# Editing a nanobody against barstar

The target is barstar, the inhibitor of barnase.

Target sequence: MDERREAIEIDLSAVTTPGELHTVLASALGFPDFYGRNWAAFWDAITGLVEMPRRLRLVGWAGFAAQLPDEARHLRGCLADALTQFPEWSAAVEAVEPSTAPDDGGW

Starting nanobody, numbered sequentially rather than by an antibody scheme: EVQLVESGGGLVQPGGSLTLSCAASGFIFSDYLLAWYRQAPGKKRELVAYIPSDGRTDYMKSVKGRFTISRDNAKNSVYLQMNSLRAEDTAVYYCAAFSPSEPKKYWGQGTLVTVSS

Predicted structure:
């Protein structure tokens, strides 16, 4: 049985701090308990420690990116770089909104 | 055939030290993220430390400052230096290797570390 998940949905709409962001990412993607909560640790996790889903849906991206633009830039960069370097096993990422089409945070 | 072989486990007193080694055969480590896990009786296997190909390291909280992971790509090996050992460090320790370019993870057979008076 193929254990790689087809899709994981991560709700960013309630995230207001970098710490909350890393908590939500670690929980949704199954990162180790001692996850370092920085972008180097994120890279290690998504490229080696966990099996990424085929698709990753980031719900509430527009609001999150407006509130935490530096974190949005780093998260986007890591996910995009991983997909570019390791396309077979990295997630294809899409930004979505909870009840409407995205209007600002296009991927 | 691909194998990871751990060595260096044994019985040690609290406060003592051990060095665990893991050597690969059948493949080359240099592009892999290397890790040590441990499993105590009745507990889940837990990640202890890891070292990606670029040499950055990270550790579980209870061992940070006491354990050091290192790699020697020329010898196709990874090490775990364990200092200031405590009873709670008693476990079977496993070497693991992960590649971002394939889903397969390689595991060793484990080496037992017992910390007891």
């Amino acid at each position: 049985m193929d254990e790689r998940r087809e899709a994981i949905e991560i709700d960013l709409s309630a995230v207001t701090t970098p710490g909350e962001l890393h908590t939500v990412l670690a929980s949704a993607l199954g990162f180790p308990d001692f996850y370092g909560r920085n972008w180097a640790a994120f890279w290690d996790a998504i490229t080696g420690l966990v099996e990424m889903p085929r698709r990753l849906r980031l719900v509430g991206w527009a609001g999150f990116a407006a509130q935490l633009p530096d974190e949005a830039r780093h998260l986007r960069g890591c996910l995009a770089d991983a997909l570019t370097q390791f396309p077979e096993w990295s997630a294809a990422v899409e930004a979505v909104e909870p009840s409407t089409a995205p209007d600002d945070g296009g991927w | 055939e691909v194998q990871l072989v751990e060595s260096g486990g044994g019985l040690v007193q609290p406060g003592g030290s051990l060095t665990l080694s893991c050597a690969a055969s059948g493949f080359i480590f240099s592009d892999y993220l290397l890790a040590w896990y441990r499993q105590a009786p009745g507990k889940k296997r837990e990640l202890v430390a890891y070292i990606p190909s670029d040499g950055r390291t990270d550790y579980m909280k209870s061992v940070k400052g006491r354990f050091t992971i290192s790699r020697d790509n020329a010898k196709n090996s990874v090490y775990l230096q364990m200092n200031s050992l405590r009873a709670e460090d008693t476990a079977v320790y496993y070497c693991a290797a992960f590649s971002p370019s394939e889903p397969k993870k390689y595991w060793g057979q484990g080496t037992l570390v017992t910390v007891s008076s």

Every structure and outcome here is a computed prediction, untested by experiment.

## The binder loops facing target D44 and W89

In the starting nanobody, R56 in CDR2 forms a salt bridge with target D44, and P103 in CDR3 rests against target W89. Do R56H and P103W together improve affinity?

No, predicted affinity drops, and the mutant cannot be placed on the target with confidence. Histidine is shorter than arginine and mostly uncharged, while tryptophan is far bulkier than proline, so either edit could be responsible. The starting sequence remains the working design.

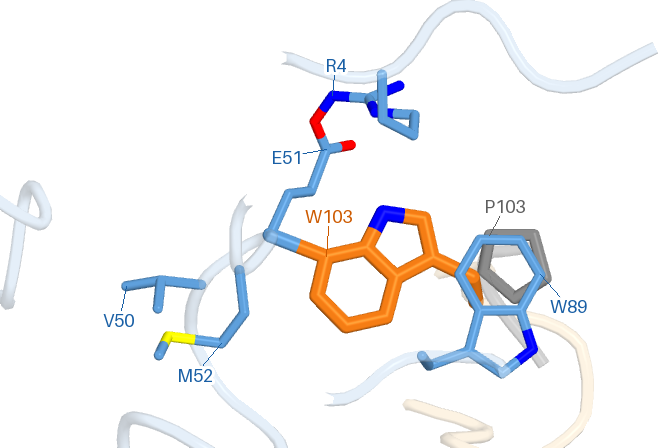
P103W near target V50, E51 and W89, with the old side chain gray, the new one orange and target residues blue. In every panel, a dashed line is a polar contact in that particular model; the text goes by what most predictions agree on, which may be fewer bonds.

P103M alone replaces the proline beside target W89 with a flexible, hydrophobic side chain. How would you characterise the outcome?

Predicted binding is impaired, with no reliable pose. Proline restricts the backbone as well as touching the target, and methionine may be unable to hold CDR3 in the same shape.

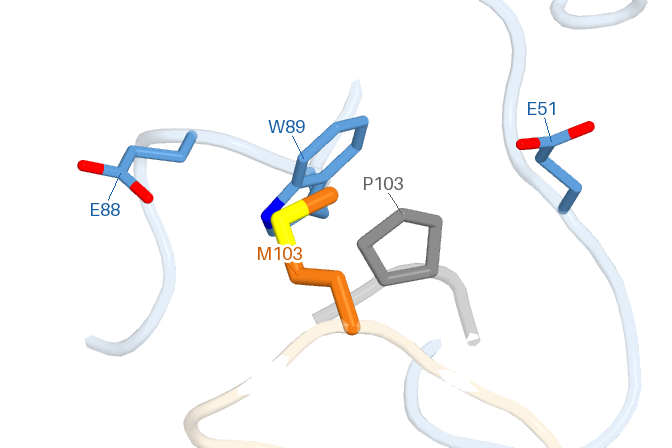
P103M laid onto the working design's pose, near target E51, E88 and W89.

Binder R56 pairs with target D44, binder F98 lies against target G48 and L49, and the backbone of binder S101 hydrogen bonds to target W89. Do R56F, F98Q and S101V make a weaker binder?

Yes, it is predicted to be weaker, and its position on the target is uncertain. Phenylalanine cannot form the salt bridge, glutamine removes an aromatic surface, and branched valine may strain the loop. Their effects cannot be separated here.

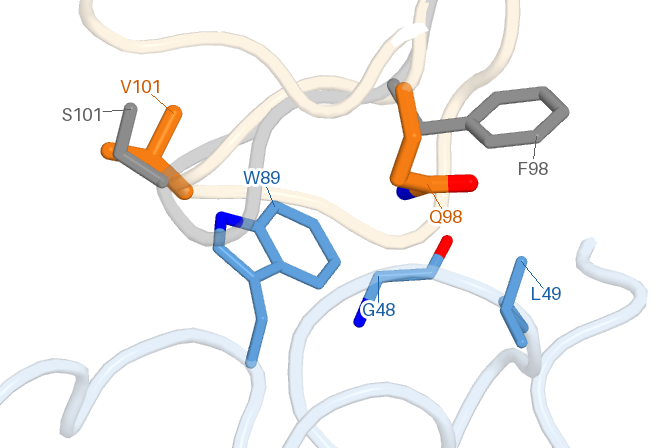
F98Q and S101V laid onto the working design's pose, near target G48, L49 and W89.

P103F puts an aromatic ring where proline meets target W89. In what direction, if any, does binding move?

Downward, according to the prediction, and no dependable complex emerges. Aromatic rings can stack, but only if the backbone presents them suitably, which this loop may not do without its proline.

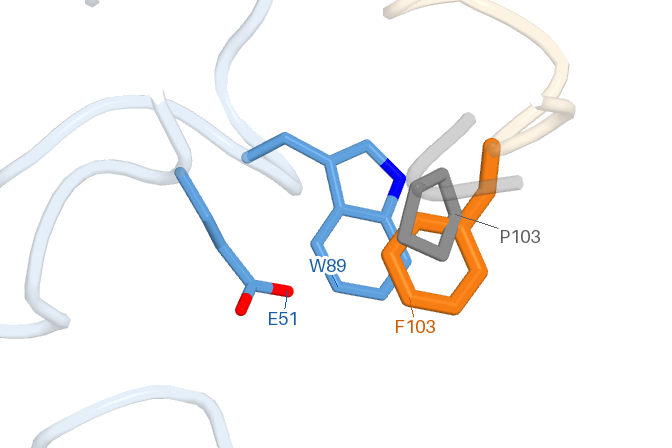
P103F laid onto the working design's pose, beside target E51 and W89.

Binder Y50 in CDR2 touches target F34, D44 and L49, and also hydrogen bonds to that aspartate. Is the Y50L mutant a weaker binder?

Yes, a weaker one in the model, with no trustworthy pose. Leucine remains hydrophobic but lacks both ring and hydroxyl. Tyrosine probably suits this spot because it can serve nonpolar neighbors and a carboxylate at once.

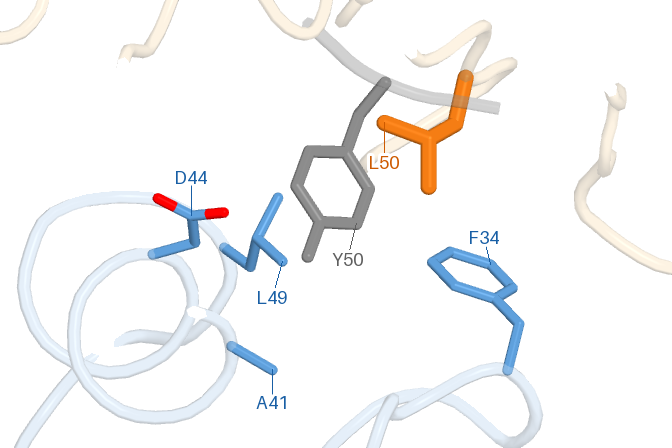
Y50L among target F34, A41, D44 and L49.

P103K trades the proline against target W89 for a long, positively charged side chain. Does it improve affinity?

No, computed affinity drops, and the binding mode is unresolved. Although the target is acidic, lysine fails to replace proline just as methionine and phenylalanine do, which suggests a need for compactness or rigidity. The working design is still the starting sequence.

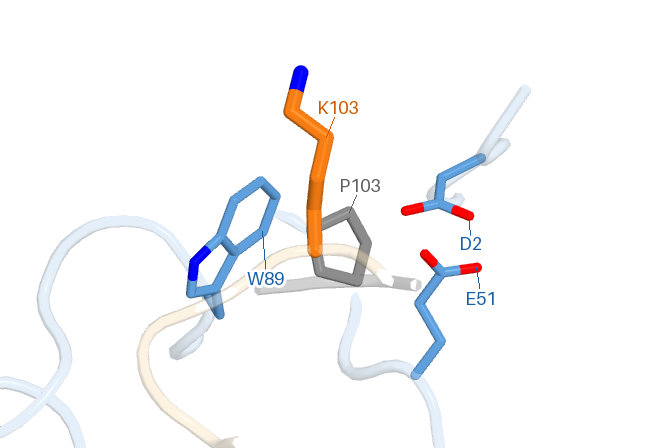
P103K with target D2, E51 and W89.

## CDR3 along target residues 47 to 50 and F86

Binder K105 in CDR3 only grazes target L49. How would you describe the effect of K105R?

Predicted binding improves, and K105R enters the working design. The arginine hydrogen bonds to the backbone of target G48 and V50. Since the charge is unchanged, the likely advantage is the reach and shape of its guanidinium group, whose spread of donors suits exposed carbonyls in a loop.

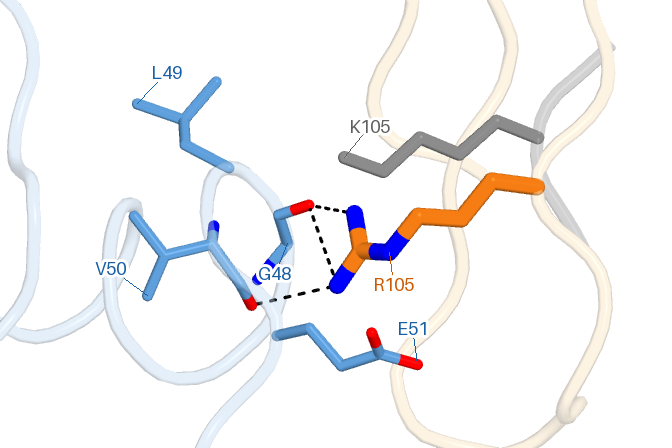
K105R beside target G48, L49, V50 and E51.

In this working design, binder S101 makes only glancing contact with target F86 and W89. Does S101A weaken binding?

No, predicted binding is about the same, and the edit is not kept. Alanine brushes the same residues just as lightly, so the serine hydroxyl seems to contribute little.

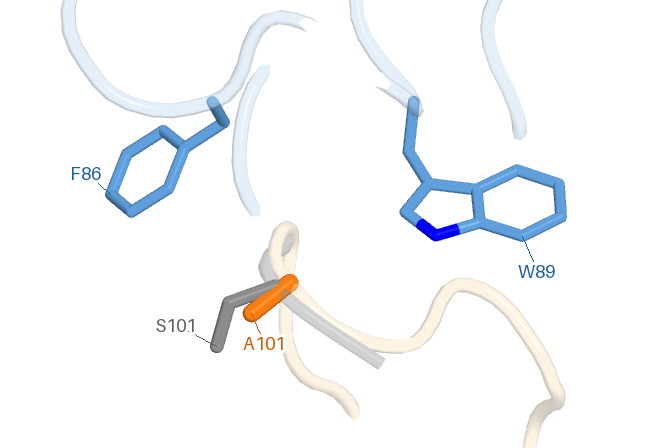
S101A near target F86 and W89.

Binder P52 in CDR2 sits against target D44, binder P100 in CDR3 against target T47 and F86, and binder S101 skims target F86 and W89. Which way, if any, do P52A, P100A and S101A move binding?

Predicted binding stays roughly put, and so does the working design. Binder A52 now scarcely reaches target D44, while binder A101 settles against target F86 and binder R56 against target A40. Binder A100 keeps the proline's contacts and adds a backbone-to-backbone hydrogen bond with target T47. Alanine has the amide hydrogen that proline lacks, which may allow this bond, but the changes bring no clear net gain.

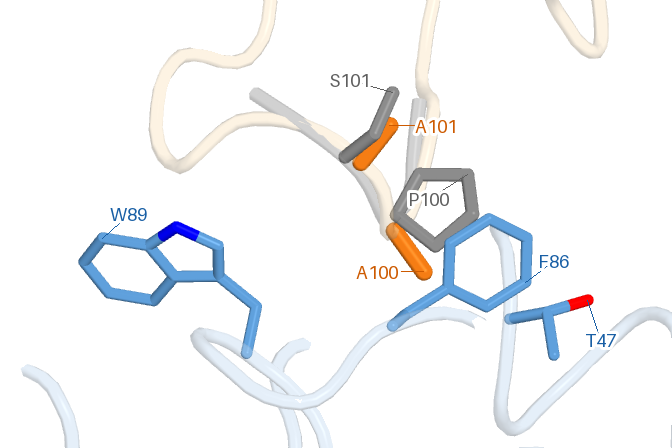
P100A and S101A with target T47, F86 and W89.

P52A and P100A again replace the prolines touching target D44, T47 and F86, now alongside D54S, at a CDR2 position with no steady target contact. Is this mutant a weaker binder?

It is in fact predicted to be stronger, and all three edits are carried forward. Binder A100 again bonds to the backbone of target T47, binder A52 eases off target D44, and binder R56 meets target A40. Framework L47 loses its contact with target L49.

Binder S54 makes no steady contact either, so the contacts do not explain the advantage over the previous mutant. Removing a negative charge near an acidic target may help, but the two mutants also differ at position 101.

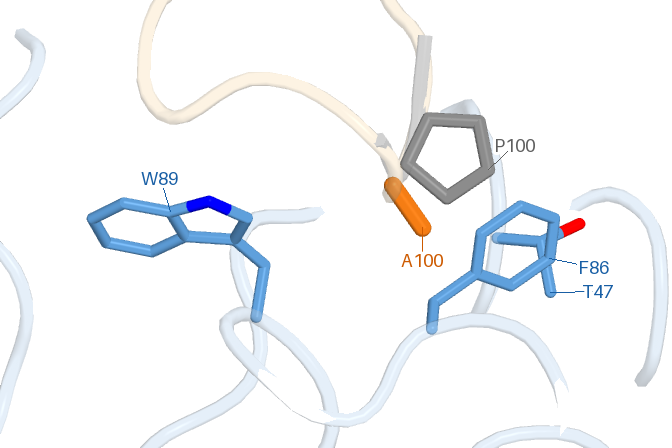
P100A with target T47, F86 and W89.

## Binder position 58 and target F34

Binder D58 in CDR2 lies against target F34, while binder F98 and S101 now rest on target G48 and F86, respectively. Do D58L, F98S and S101R improve affinity?

No, modelled affinity is about steady, and none of the edits is kept. Binder L58 touches target F34 and Y35, binder S98 hydrogen bonds to the backbone of target G48, and binder R101 stays on target F86. However, binder Y50 loses contact with target F34, so gains and losses may cancel.

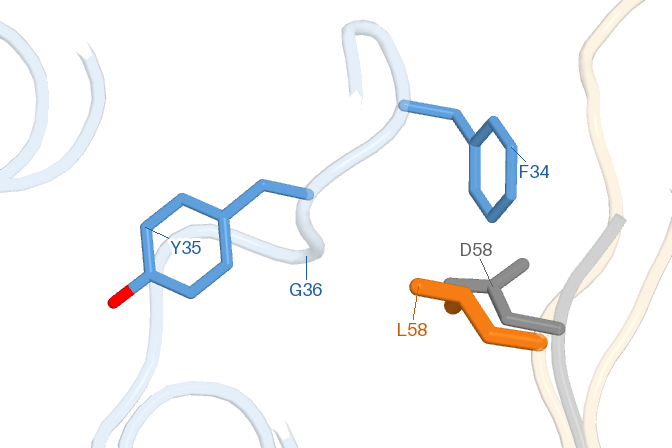
D58L beside target F34, Y35 and G36.

D58W alone places the largest aromatic side chain where aspartate meets target F34. How would you characterise the result?

Predicted binding is severely impaired, and the model finds no convincing pose. Since leucine is tolerated in the previous mutant, excess bulk is a likelier cause than loss of the charge.

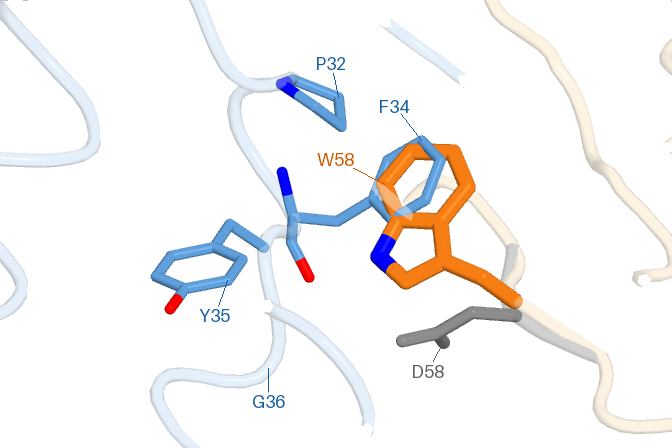
D58W laid onto the working design's pose, near target P32, F34, Y35 and G36.

D58V, F98S and P103Y alter the binder residues touching target F34, G48 and W89, respectively. Do they make a weaker binder?

Yes, far weaker by prediction. Binder V58 still touches target F34, and binder S98 contacts target G48 and hydrogen bonds to its backbone. Binder Y103 lies against target R4 and W89 and hydrogen bonds to target E51. These plausible contacts do not explain the drop. Losing P103 would fit the earlier results, though this mutant does not isolate it.

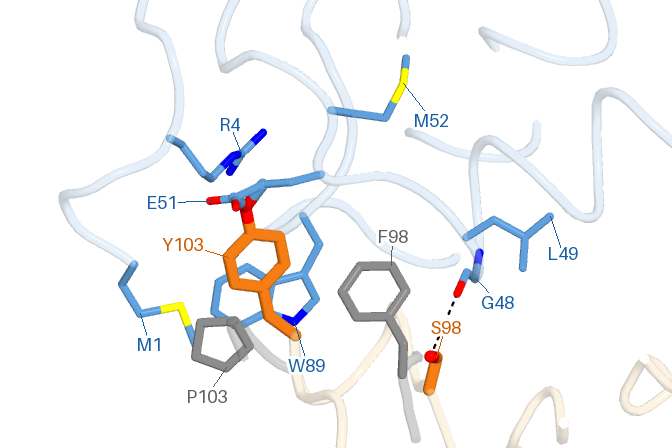
P103Y and F98S with target R4, G48, L49, E51 and W89.

Binder D58 contacts target F34, and binder E102 in CDR3 hardly reaches target W89. In what direction, if any, do D58Y and E102M move binding?

Sharply downward in the prediction, with no well-defined complex, so the working design stands. The resemblance to D58W suggests that position 58 has no room for a large ring, although E102M may share the blame.

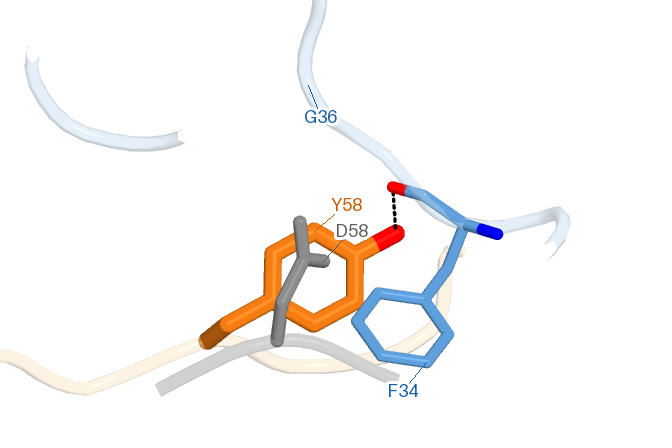
D58Y beside target F34 and G36.

## CDR2 and the base of CDR3

Binder S53 in CDR2 has no lasting contact with the target. Does S53P make the nanobody a weaker binder?

No, it is predicted to be a stronger one, and S53P joins the working design. The proline has no lasting contact either, so direct interactions offer no explanation. It may stiffen CDR2 in a shape that presents binder Y50 and R56 to the target.

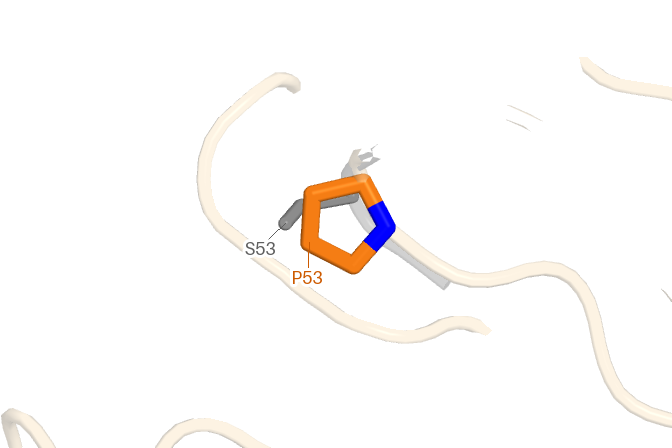
S53P, with no target residue close enough to be drawn.

Binder Y59 in CDR2 lightly brushes target F34, and binder F98 rests on target G48. Do Y59F and F98R improve affinity?

Yes, predicted affinity improves, and both edits are kept. Binder F59 remains marginal to target F34. Binder R98 keeps the contact with target G48 and adds a hydrogen bond to the backbone of target V50. Binder L33 in CDR1 also reaches target G48, while binder R105 loses its bond to that residue's backbone. Arginine's combination of a nonpolar stem and a hydrogen-bonding tip is a plausible reason, but neither edit is tested alone.

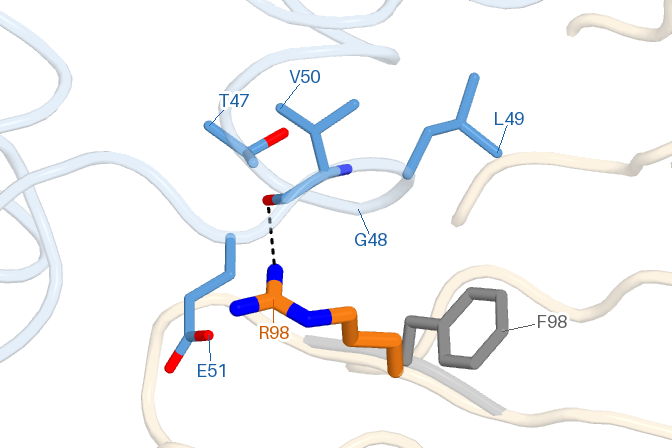
F98R along target T47, G48, L49, V50 and E51.

## The whole interface

This mutant is the best design overall. It carries P52A, S53P, D54S, Y59F, F98R, P100A and K105R, has a confidently modelled interface, and is predicted to bind far better than the starting nanobody.

Final sequence: EVQLVESGGGLVQPGGSLTLSCAASGFIFSDYLLAWYRQAPGKKRELVAYIAPSGRTDFMKSVKGRFTISRDNAKNSVYLQMNSLRAEDTAVYYCAARSASEPKRYWGQGTLVTVSS

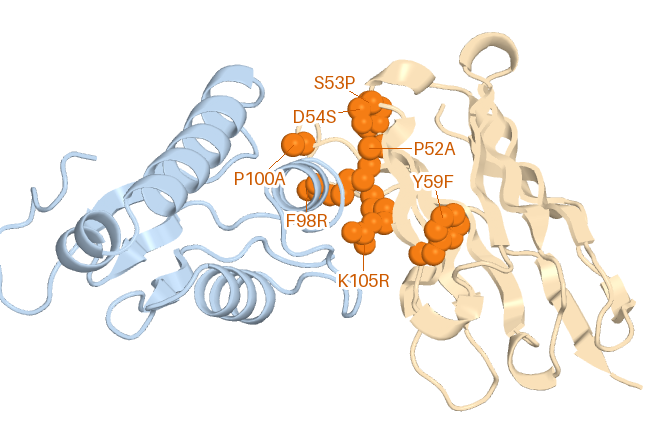
The final complex, with the target pale blue, the binder pale orange and side chains that differ from the start as orange spheres.

The predictions favor a binder that covers the nonpolar surface around target F34 and L49 while satisfying target D44. Binder L47, Y50, D58 and M60 gather around target F34, and binder L33 spans target D44, G48 and L49. Tyrosine at binder position 50 and arginine at 56 give target D44 a hydrogen bond and a salt bridge, although the arginine is only ever replaced alongside other edits.

Along target residues 47 to 50, the favored designs bond to the backbone. In the final complex, binder A100 pairs with target T47, binder R105 with target L49, and binder R98 with target V50. Of these, only arginine at 105 is supported by a single edit. The predictions also favor proline at binder position 103, against target W89, and at binder position 53, away from direct contact, while binder position 101 appears tolerant.

They disfavor replacing binder P103, trading binder Y50 for leucine, and putting a large aromatic ring at binder position 58. Added contacts alone do not guarantee better predicted binding, and the shape of the loops that present them probably matters too.